Interviewer: The target is a helix-turn-helix domain-containing protein from Streptomyces: MPQGDKRSRRPVGYVLEGTWPGAVLDDHHGARVAQEVAARLRKVVDANGWSMVEVARRTGIDRLTVTRVLAGEVWPDLLTIATLEKTLDVDLWPGREPGNPPR

The starting antibody Fv, with its heavy (H:) and light (L:) chains each numbered sequentially, is: VH: QVQLVQSGAEVKKPGSSVKVSCKASGGSFSSNIFSWVRQAPGQGLEYLGEVLPINGITNYNKKFKGRVTITADKSTSTAYMELSSLRSEDTAVYYCARDTFPLYGDEPAELYWGQGTMVTVSS VL: DVVMTQSPLSLPVTLGQPASISCRSSQSFTNIYGNYNLNWFQQRPGQSPRRLIYKASNRESGVPDRFSGSGSGTDFTLKISRVEAEDVGVYYCMQAGPDSPTFGQGTKLEIK

Modelled complex:
């Protein structure tokens, strides 16, 4: 869902070197959180062999939104993260310190 | 502007493969979804699949998932669709489409189409 | 897959009169945001398709305001308030919800 604000710089726009989501990012906490969400989501999707359509069917989130979250092309909102966590039974939010193990 | 130019018409034999290109100009290639849709003569539209070039993630209509491969080349701003094991019923016009998919409320929704590529499968 | 069924399949209309095209889905496809990703396309003779409406009721940039979309659940409608000669063509609905996209069969709009 559109955020209704001017967040024109996407999370992937903070990459300094490497390939999202495993890349080194500029000093931006929000982008590092988005990176960790994307990395964890990729991991659970790969572990289950789900297509984007299957993720969408399970979660009710549009396949293109899921694709863009994984790509760092959108800032995932609270509704999106909460729904993914609940429906996929996975911890995606890293807390205050991106890179920490999920609780 | 945004422009999508597809490769030219092709005549193919059953059992062979075809690869159609879609060259994009204008806009942001990597961040747009590129979809492929076909239309058999006198018939309606049928979705084949899509790709997001920045990460290469695809989706395929499962009717075609064993035969269709969709790719993107960021360096040439070109999307590709390859259909293998061609049959006479694959005769159709193949369209690529570029969707900007607005993620924020002040962005316009824009969907652009290529001119179409006629693929004829005959023995 | 979600099946999209259009009605009517052929629609002769007198110039200047309204037109209405129905599209029904075999099941609901509402996303978590409360949206129906239901698109309407127009294909004029010999041309590539053109999107008119997205998310059931939003007009694509550059589409005249005589086109409007509505609907919810499994029932959707495209309306043309006053048909013009350039509106001749085939109209398709398409769902782009959680499932793989599927098109309706098309509705051929002709001028009487």
């Amino acid at each position: 869902m559109p955020q209704g604000d001017k967040r024109s710089r996407r999370p992937v726009g903070y990459v300094l070197e490497g390939t999202w989501p495993g890349a080194v990012l500029d000093d931006h906490h929000g982008a590092r959180v988005a990176q960790e969400v994307a990395a964890r989501l990729r991991k659970v999707v790969d572990a289950n062999g789900w297509s984007m359509v299957e993720v969408a069917r399970r979660t009710g989130i549009d396949r293109l939104t899921v694709t863009r979250v994984l790509a760092g092309e959108v800032w995932p909102d609270l509704l999106t993260i909460a729904t993914l966590e609940k429906t996929l039974d996975v911890d995606l939010w890293p807390g205050r310190e991106p890179g920490n193990p999920p609780r | 502007q945004v422009q999508l130019v597809q490769s030219g018409a092709e005549v193919k034999k059953p059992g062979s493969s075809v690869k159609v290109s879609c060259k994009a100009s204008g806009g942001s290639f990597s961040s747009n979804i590129f979809s492929w849709v076909r239309q058999a003569p006198g018939q309606g539209l049928e979705y084949l699949g899509e790709v997001l070039p920045i990460n290469g993630i695809t989706n395929y209509n499962k009717k075609f998932k064993g035969r269709v491969t969709i790719t993107a080349d960021k360096s040439t701003s070109t999307a590709y669709m390859e259909l293998s094991s061609l049959r006479s019923e694959d005769t159709a016009v193949y369209y690529c489409a570029r969707d900007t998919f607005p993620l924020y409320g002040d962005e316009p929704a824009e969907l652009y189409w290529g001119q179409g590529t006629m693929v004829t499968v005959s023995s | 897959d979600v099946v999209m069924t259009q009605s009517p399949l052929s629609l002769p209309v007198t110039l200047g009169q309204p037109a209405s095209i129905s599209c029904r889905s075999s099941q609901s496809f509402t996303n978590i945001y409360g949206n129906y990703n239901l698109n309407w396309f127009q294909q004029r003779p010999g041309q590539s398709p053109r999107r008119l409406i997205y998310k059931a009721s939003n007009r694509e940039s550059g589409v005249p305001d005589r086109f409007s979309g509505s609907g919810s659940g499994t029932d959707f409608t495209l309306k043309i308030s006053r048909v013009e000669a350039e509106d001749v063509g085939v109209y398709y609905c398409m769902q782009a919800g959680p499932d793989s996209p599927t098109f309706g069969q098309g509705t051929k709009l002709e001028i009487k």

Designer: All structures and outcomes here are computed rather than measured, and real binding may differ.

Interviewer: How do you rate H:Phe101→Asp together with L:Thr30→Gln?

Designer: Beneficial, most likely, according to the prediction. H:Phe101 rests against the target's Arg68. Aspartate only grazes that arginine, but a negative charge near it plausibly helps. Neither residue at L:30 holds a steady target contact, though the pairing prevents crediting either substitution alone. This mutant becomes the template, the best design so far, on which further substitutions are made.

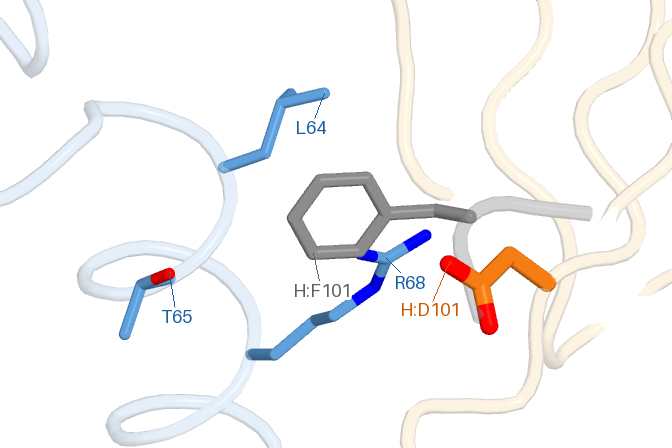
H:Phe101→Asp near Leu64, Thr65 and Arg68, with the old side chain gray, the new one orange and target residues blue. In every panel, a dashed line is a polar contact in that particular model; the text counts only contacts that most of the models share.

Interviewer: H:Leu52→His with H:Ile54→Leu would impair recognition of the target. True?

Designer: True, recognition is predicted to suffer. Histidine keeps the contact with target Thr67 and adds Ala71, but leucine at H:54 retains Glu73 while losing Val12. Elsewhere, H:Ser31 loses its hydrogen bond to target Glu73, and H:Tyr104 its packing against Arg7. Either substitution could be disturbing the fit, and neither is kept.

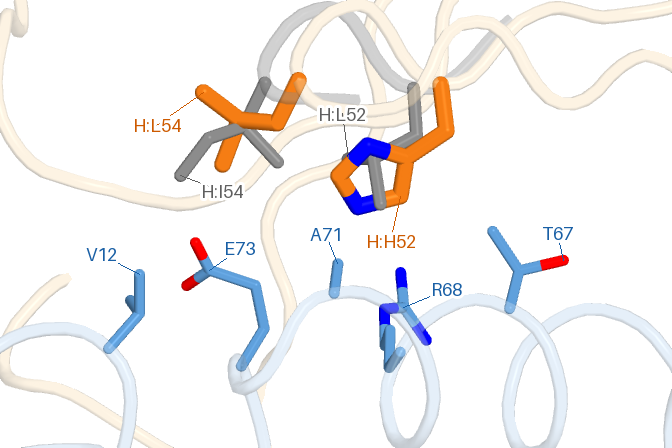
H:Leu52→His and H:Ile54→Leu beside target Val12, Thr67, Ala71 and Glu73.

Interviewer: Is the H:Glu50→Thr mutant predicted to bind less well than the template?

Designer: Yes, far weaker binding is predicted. H:Glu50 lies against target Arg63 and Leu64, forming a salt bridge with the arginine. Threonine is shorter and uncharged, so it presumably cannot replace that pairing. The mutant cannot be placed reliably on the target, and glutamate stays.

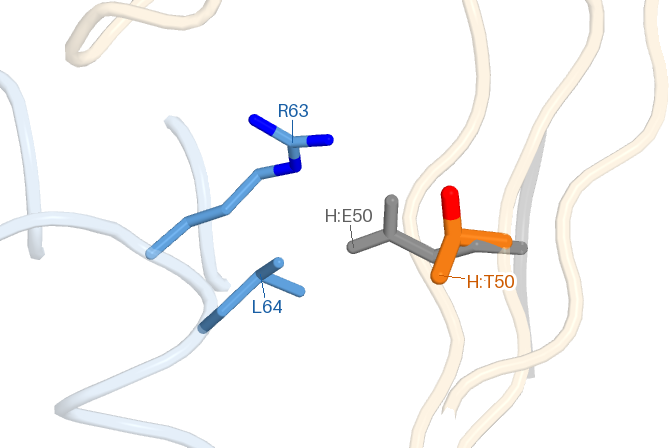
H:Glu50→Thr laid onto the template's pose, with target Arg63 and Leu64.

Interviewer: Is the target expected to be bound less tightly after H:Ser31→Pro?

Designer: Yes, less tightly, as modelled. This CDR-H1 serine hydrogen-bonds to target Glu73, whereas proline leans against Arg10. Proline has no hydrogen-bond donor, and its new contact apparently fails to compensate, even with H:Asp101 now settling against target Arg68. The template keeps serine.

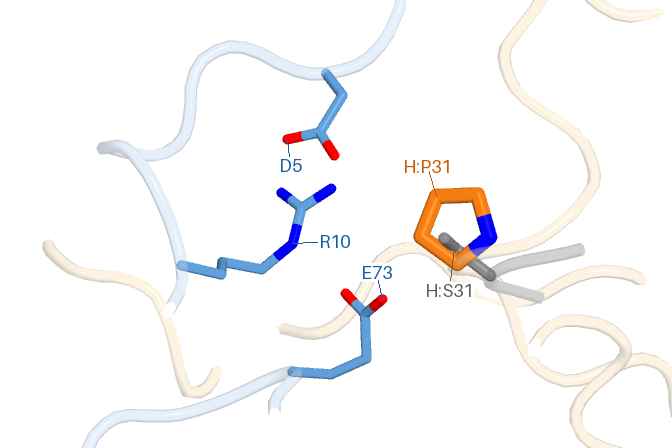
H:Ser31→Pro with target Asp5, Arg10 and Glu73.

Interviewer: Give me a call on H:Leu52→Asp: keep, cut, or indifferent?

Designer: Cut; predicted binding worsens sharply. The CDR-H2 leucine sits against Thr67 on a target helix. With aspartate, no trustworthy arrangement of the complex emerges, so there are no new contacts to read. A likely explanation is that it removes nonpolar packing and puts a charge where shedding water is costly.

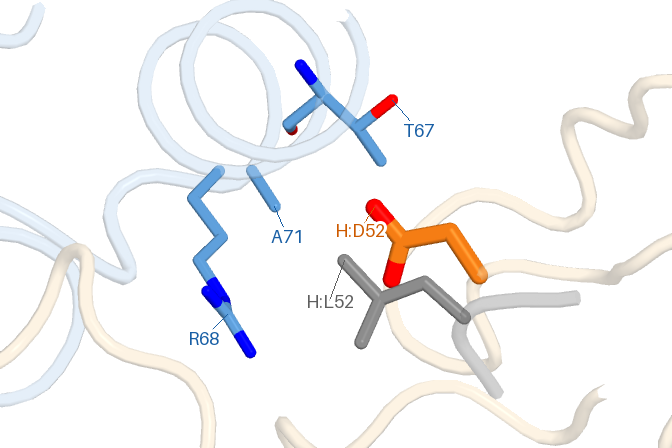
H:Leu52→Asp superimposed on the template's pose, near target Thr67, Arg68 and Ala71.

Interviewer: Rate H:Ile57→Phe for its effect on binding.

Designer: Harmful, most likely, going by the model. Isoleucine nestles against target Met52, Thr67 and Leu70. Phenylalanine keeps Thr67 and Leu70 but exchanges Met52 for Arg42. The large, flat ring seems to suit this mostly nonpolar patch less well than a branched aliphatic chain, so isoleucine remains.

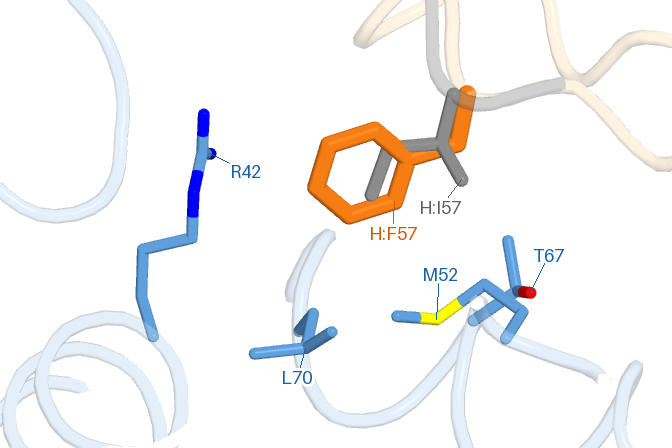
H:Ile57→Phe among target Arg42, Met52, Thr67 and Leu70.

Interviewer: Combining H:Ile57→Ser and H:Tyr104→Leu would impair recognition. Is that true?

Designer: True, impaired recognition is expected. Serine merely brushes target Met52 and Thr67 and no longer reaches Leu70. In CDR-H3, tyrosine's hydrogen bond and packing with target Arg7 give way to a leucine contact with Val74. H:Asn55 also comes away from target Ala71. Lost nonpolar bulk at H:57 is a plausible cause, but this mutant cannot separate the substitutions. Both are dropped.

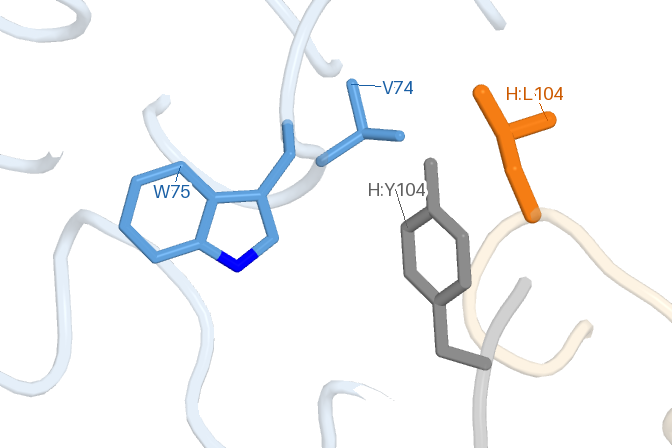
H:Tyr104→Leu near target Val74 and Trp75, with the old binder laid onto the new pose.

Interviewer: Is weaker binding than the template's predicted for H:Ile33→Pro plus L:Ala96→Ser?

Designer: Yes, weaker binding is expected. Proline at H:33 contacts target Leu64, as isoleucine does. L:Ala96 only skims target Asp62 and Arg63, while serine hydrogen-bonds to Arg63. These contacts don't explain the decline, and the template is unchanged.

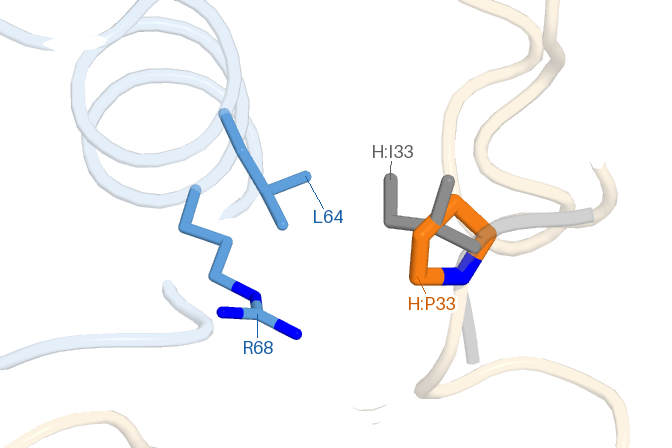
H:Ile33→Pro beside target Leu64 and Arg68.

Interviewer: In the modelled complex, will the target be held less tightly after L:Pro101→Ile?

Designer: Yes, the prediction is a looser hold. Both residues lie against target Arg63, but L:Asn37 loses its hydrogen bond to target Asp62. Proline's ring restricts the backbone and may keep CDR-L3 in a shape that suits the surrounding contacts. Proline stays.

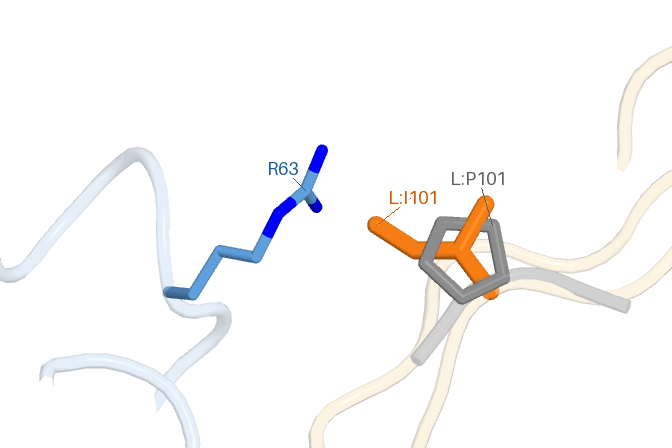
L:Pro101→Ile next to target Arg63.

Interviewer: Your call on H:Asn59→Ile: keep, cut, or indifferent?

Designer: Cut; modelled binding worsens. Asparagine touches target Arg63, and isoleucine preserves that contact while adding Met52, so packing alone doesn't account for the result. Perhaps a polar amide makes a better neighbor for the charged arginine than a hydrocarbon does.

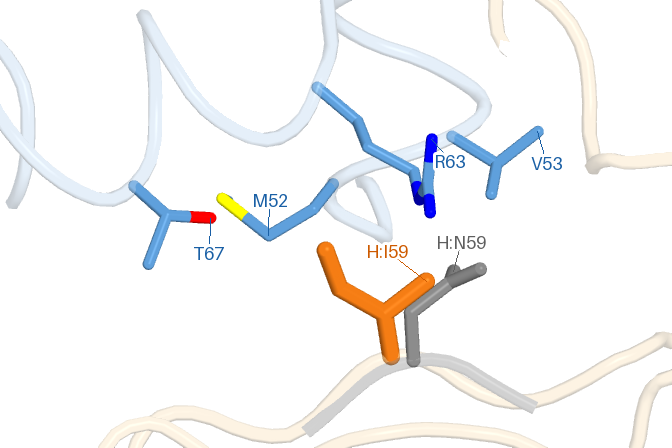
H:Asn59→Ile with target Met52, Val53, Arg63 and Thr67.

Interviewer: How would you rate H:Thr58→Val with H:Pro102→Ala?

Designer: Neutral, most likely, for predicted binding. H:Thr58 has only a glancing contact with target Met52, as H:Pro102 does with Arg10 and Glu73. Neither replacement engages the target steadily, although H:Asn59 gains contact with Met52. There seems to be little to lose at these peripheral positions, and neither substitution is carried forward.

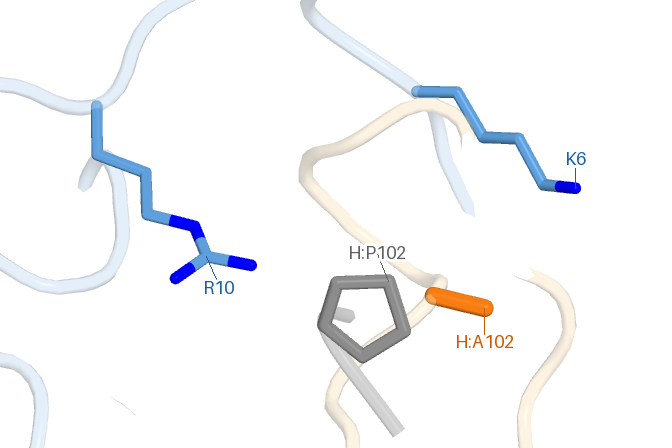
H:Pro102→Ala near target Lys6 and Arg10.

Interviewer: L:Ala96→Ser on its own would impair recognition. True?

Designer: Not true; recognition is predicted to improve. Alanine hardly reaches target Asp62 and Arg63, whereas serine adds a hydroxyl with little extra bulk and hydrogen-bonds to Arg63, which probably explains the gain. This also points to H:Ile33→Pro as the liability in the earlier pair, perhaps through backbone strain. L:Ser96 joins the template.

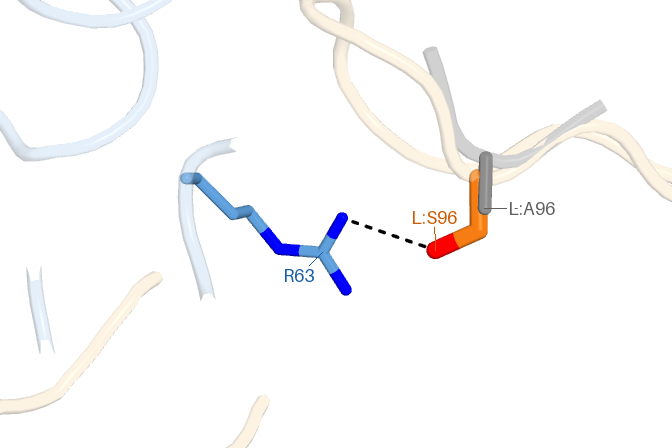
L:Ala96→Ser beside target Arg63.

Interviewer: Would the H:Tyr104→Met mutant be expected to bind less well than this template?

Designer: No, comparable binding is predicted. In this template, tyrosine lies against target Arg7, Val74 and Trp75, and hydrogen-bonds to Asp77 and the Trp75 backbone. Methionine just grazes Val74, so the contacts don't explain the tolerance. The tyrosine's partners shift between templates, which may mean it is loosely positioned. It stays nonetheless.

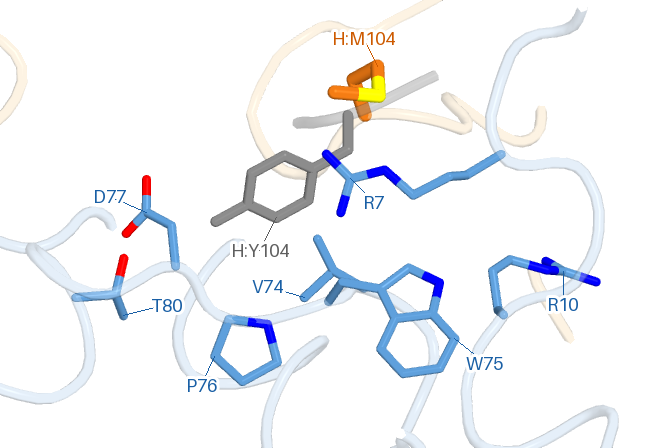
H:Tyr104→Met with target residues including Arg7, Val74, Trp75 and Asp77.

Interviewer: Is the target predicted to be bound less tightly after H:Asp106→Ser?

Designer: No, about equally tightly, by the prediction. This CDR-H3 aspartate scarcely meets target Lys6, and serine has no stable contact. The opposite charges are probably too loosely associated to contribute much. The template keeps aspartate.

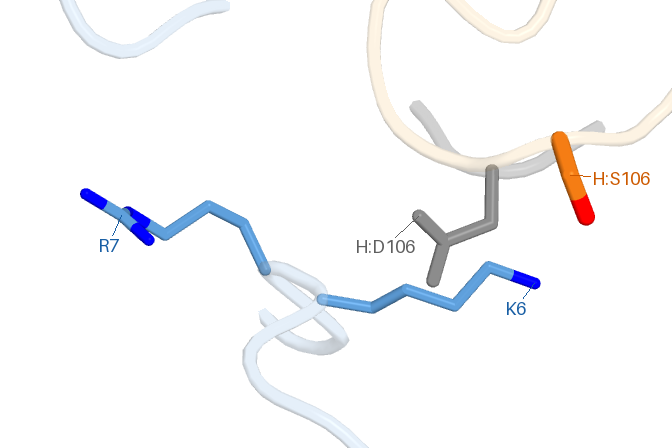
H:Asp106→Ser near target Lys6 and Arg7.

Interviewer: Give me a call on H:Asn55→Ser: keep, cut, or indifferent?

Designer: Keep; computed binding improves. Both side chains rest against target Ala71. Meanwhile, H:Asn59 gains packing with target Met52, and H:Leu103 loses it with Val74. The smaller residue may let CDR-H2 settle more comfortably against the target, though the contacts give no clear reason. H:Ser55 enters the template.

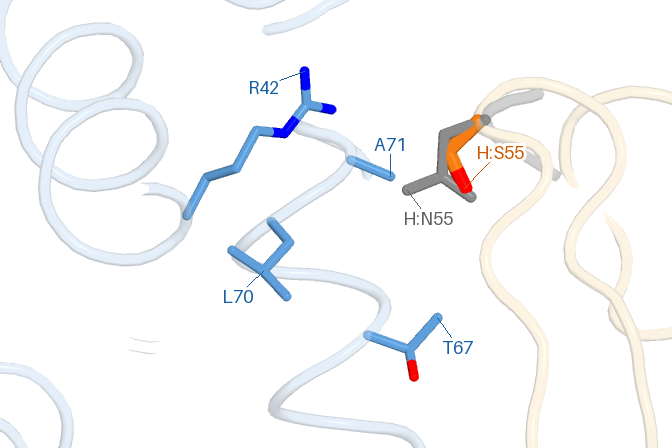
H:Asn55→Ser with target Arg42, Thr67, Leu70 and Ala71.

Interviewer: Rate L:Asp99→Tyr as a modification to the binder.

Designer: Neutral, most likely, as far as the model shows. Aspartate forms a salt bridge with target Arg57, and tyrosine packs against the same residue. Aromatic rings can pair favorably with arginine, so one interaction may offset the loss of the other. The substitution is not adopted.

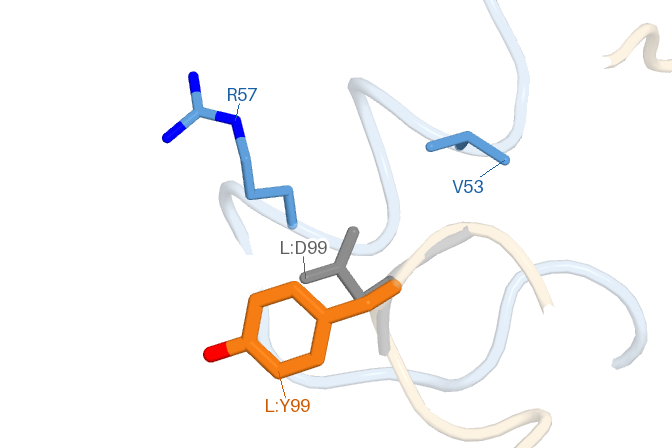
L:Asp99→Tyr beside target Val53 and Arg57.

Interviewer: L:Pro101→Asp would impair recognition of the target. True?

Designer: True, and the predicted impairment is large. Proline's packing against target Arg63 becomes a salt bridge, and H:Tyr47 gains a hydrogen bond to that arginine. However, H:Glu50 stops packing against Arg63, and H:Asn59 loses both its contact with target Met52 and its hydrogen bond to the Val53 backbone. The new acid may pull Arg63 out of an already favorable arrangement. Since isoleucine also fares worse here, losing proline's shape probably matters too. The template stands.

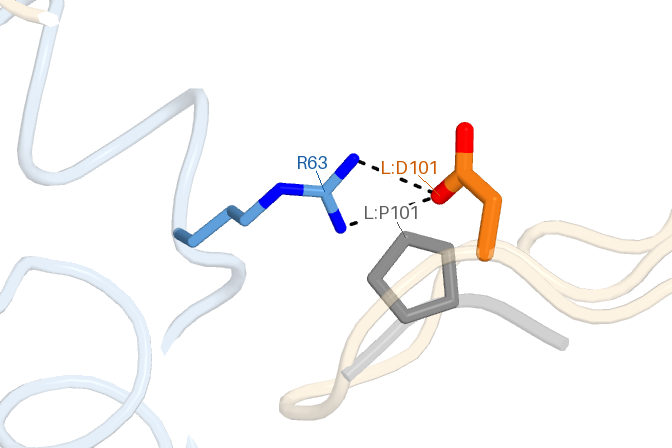
L:Pro101→Asp next to target Arg63.

Interviewer: Which design comes out best overall?

Designer: The one carrying H:Phe101→Asp, L:Thr30→Gln, L:Ala96→Ser and H:Asn55→Ser. It is predicted to bind far better than the start, and its interface is modelled with confidence. Its sequence is: VH: QVQLVQSGAEVKKPGSSVKVSCKASGGSFSSNIFSWVRQAPGQGLEYLGEVLPISGITNYNKKFKGRVTITADKSTSTAYMELSSLRSEDTAVYYCARDTDPLYGDEPAELYWGQGTMVTVSS VL: DVVMTQSPLSLPVTLGQPASISCRSSQSFQNIYGNYNLNWFQQRPGQSPRRLIYKASNRESGVPDRFSGSGSGTDFTLKISRVEAEDVGVYYCMQSGPDSPTFGQGTKLEIK

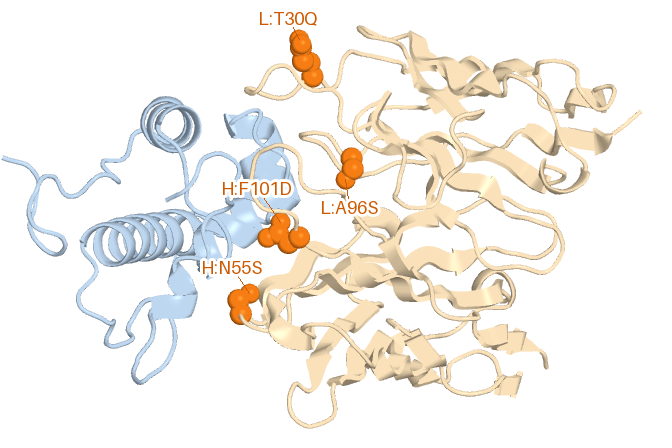
The whole final complex, with the target pale blue, the binder pale orange and side chains that differ from the start as orange spheres.

Interviewer: What does this target want from a binder?

Designer: The predictions favor a precise setting for target Arg63: an acid at H:50, a small hydrogen-bonding serine at L:96, proline at L:101 and a polar asparagine at H:59. Along the same helix, from Leu64 to Ala71, they favor aliphatic side chains at H:33, H:52 and H:57, with the compact serine at H:55. Target Glu73 appears to prefer a hydrogen-bond donor at H:31.

In the final model, H:Asp101 forms a salt bridge with target Arg68, although its benefit is never separated from that of L:Gln30. CDR-L1 also contributes contacts, with L:Asn31 bonding to target Asp62 and L:Ile32 and L:Tyr33 covering Leu79, but no mutant tests them.

The predictions argue against removing the acid at H:50, adding one at H:52 or L:101, putting proline at H:31 or H:33, or enlarging H:57 to phenylalanine. They tolerate methionine at H:104 and the substitutions tried at H:58, H:102, H:106 and L:99. Above all, they favor polar additions that leave the existing packing around Arg63 intact.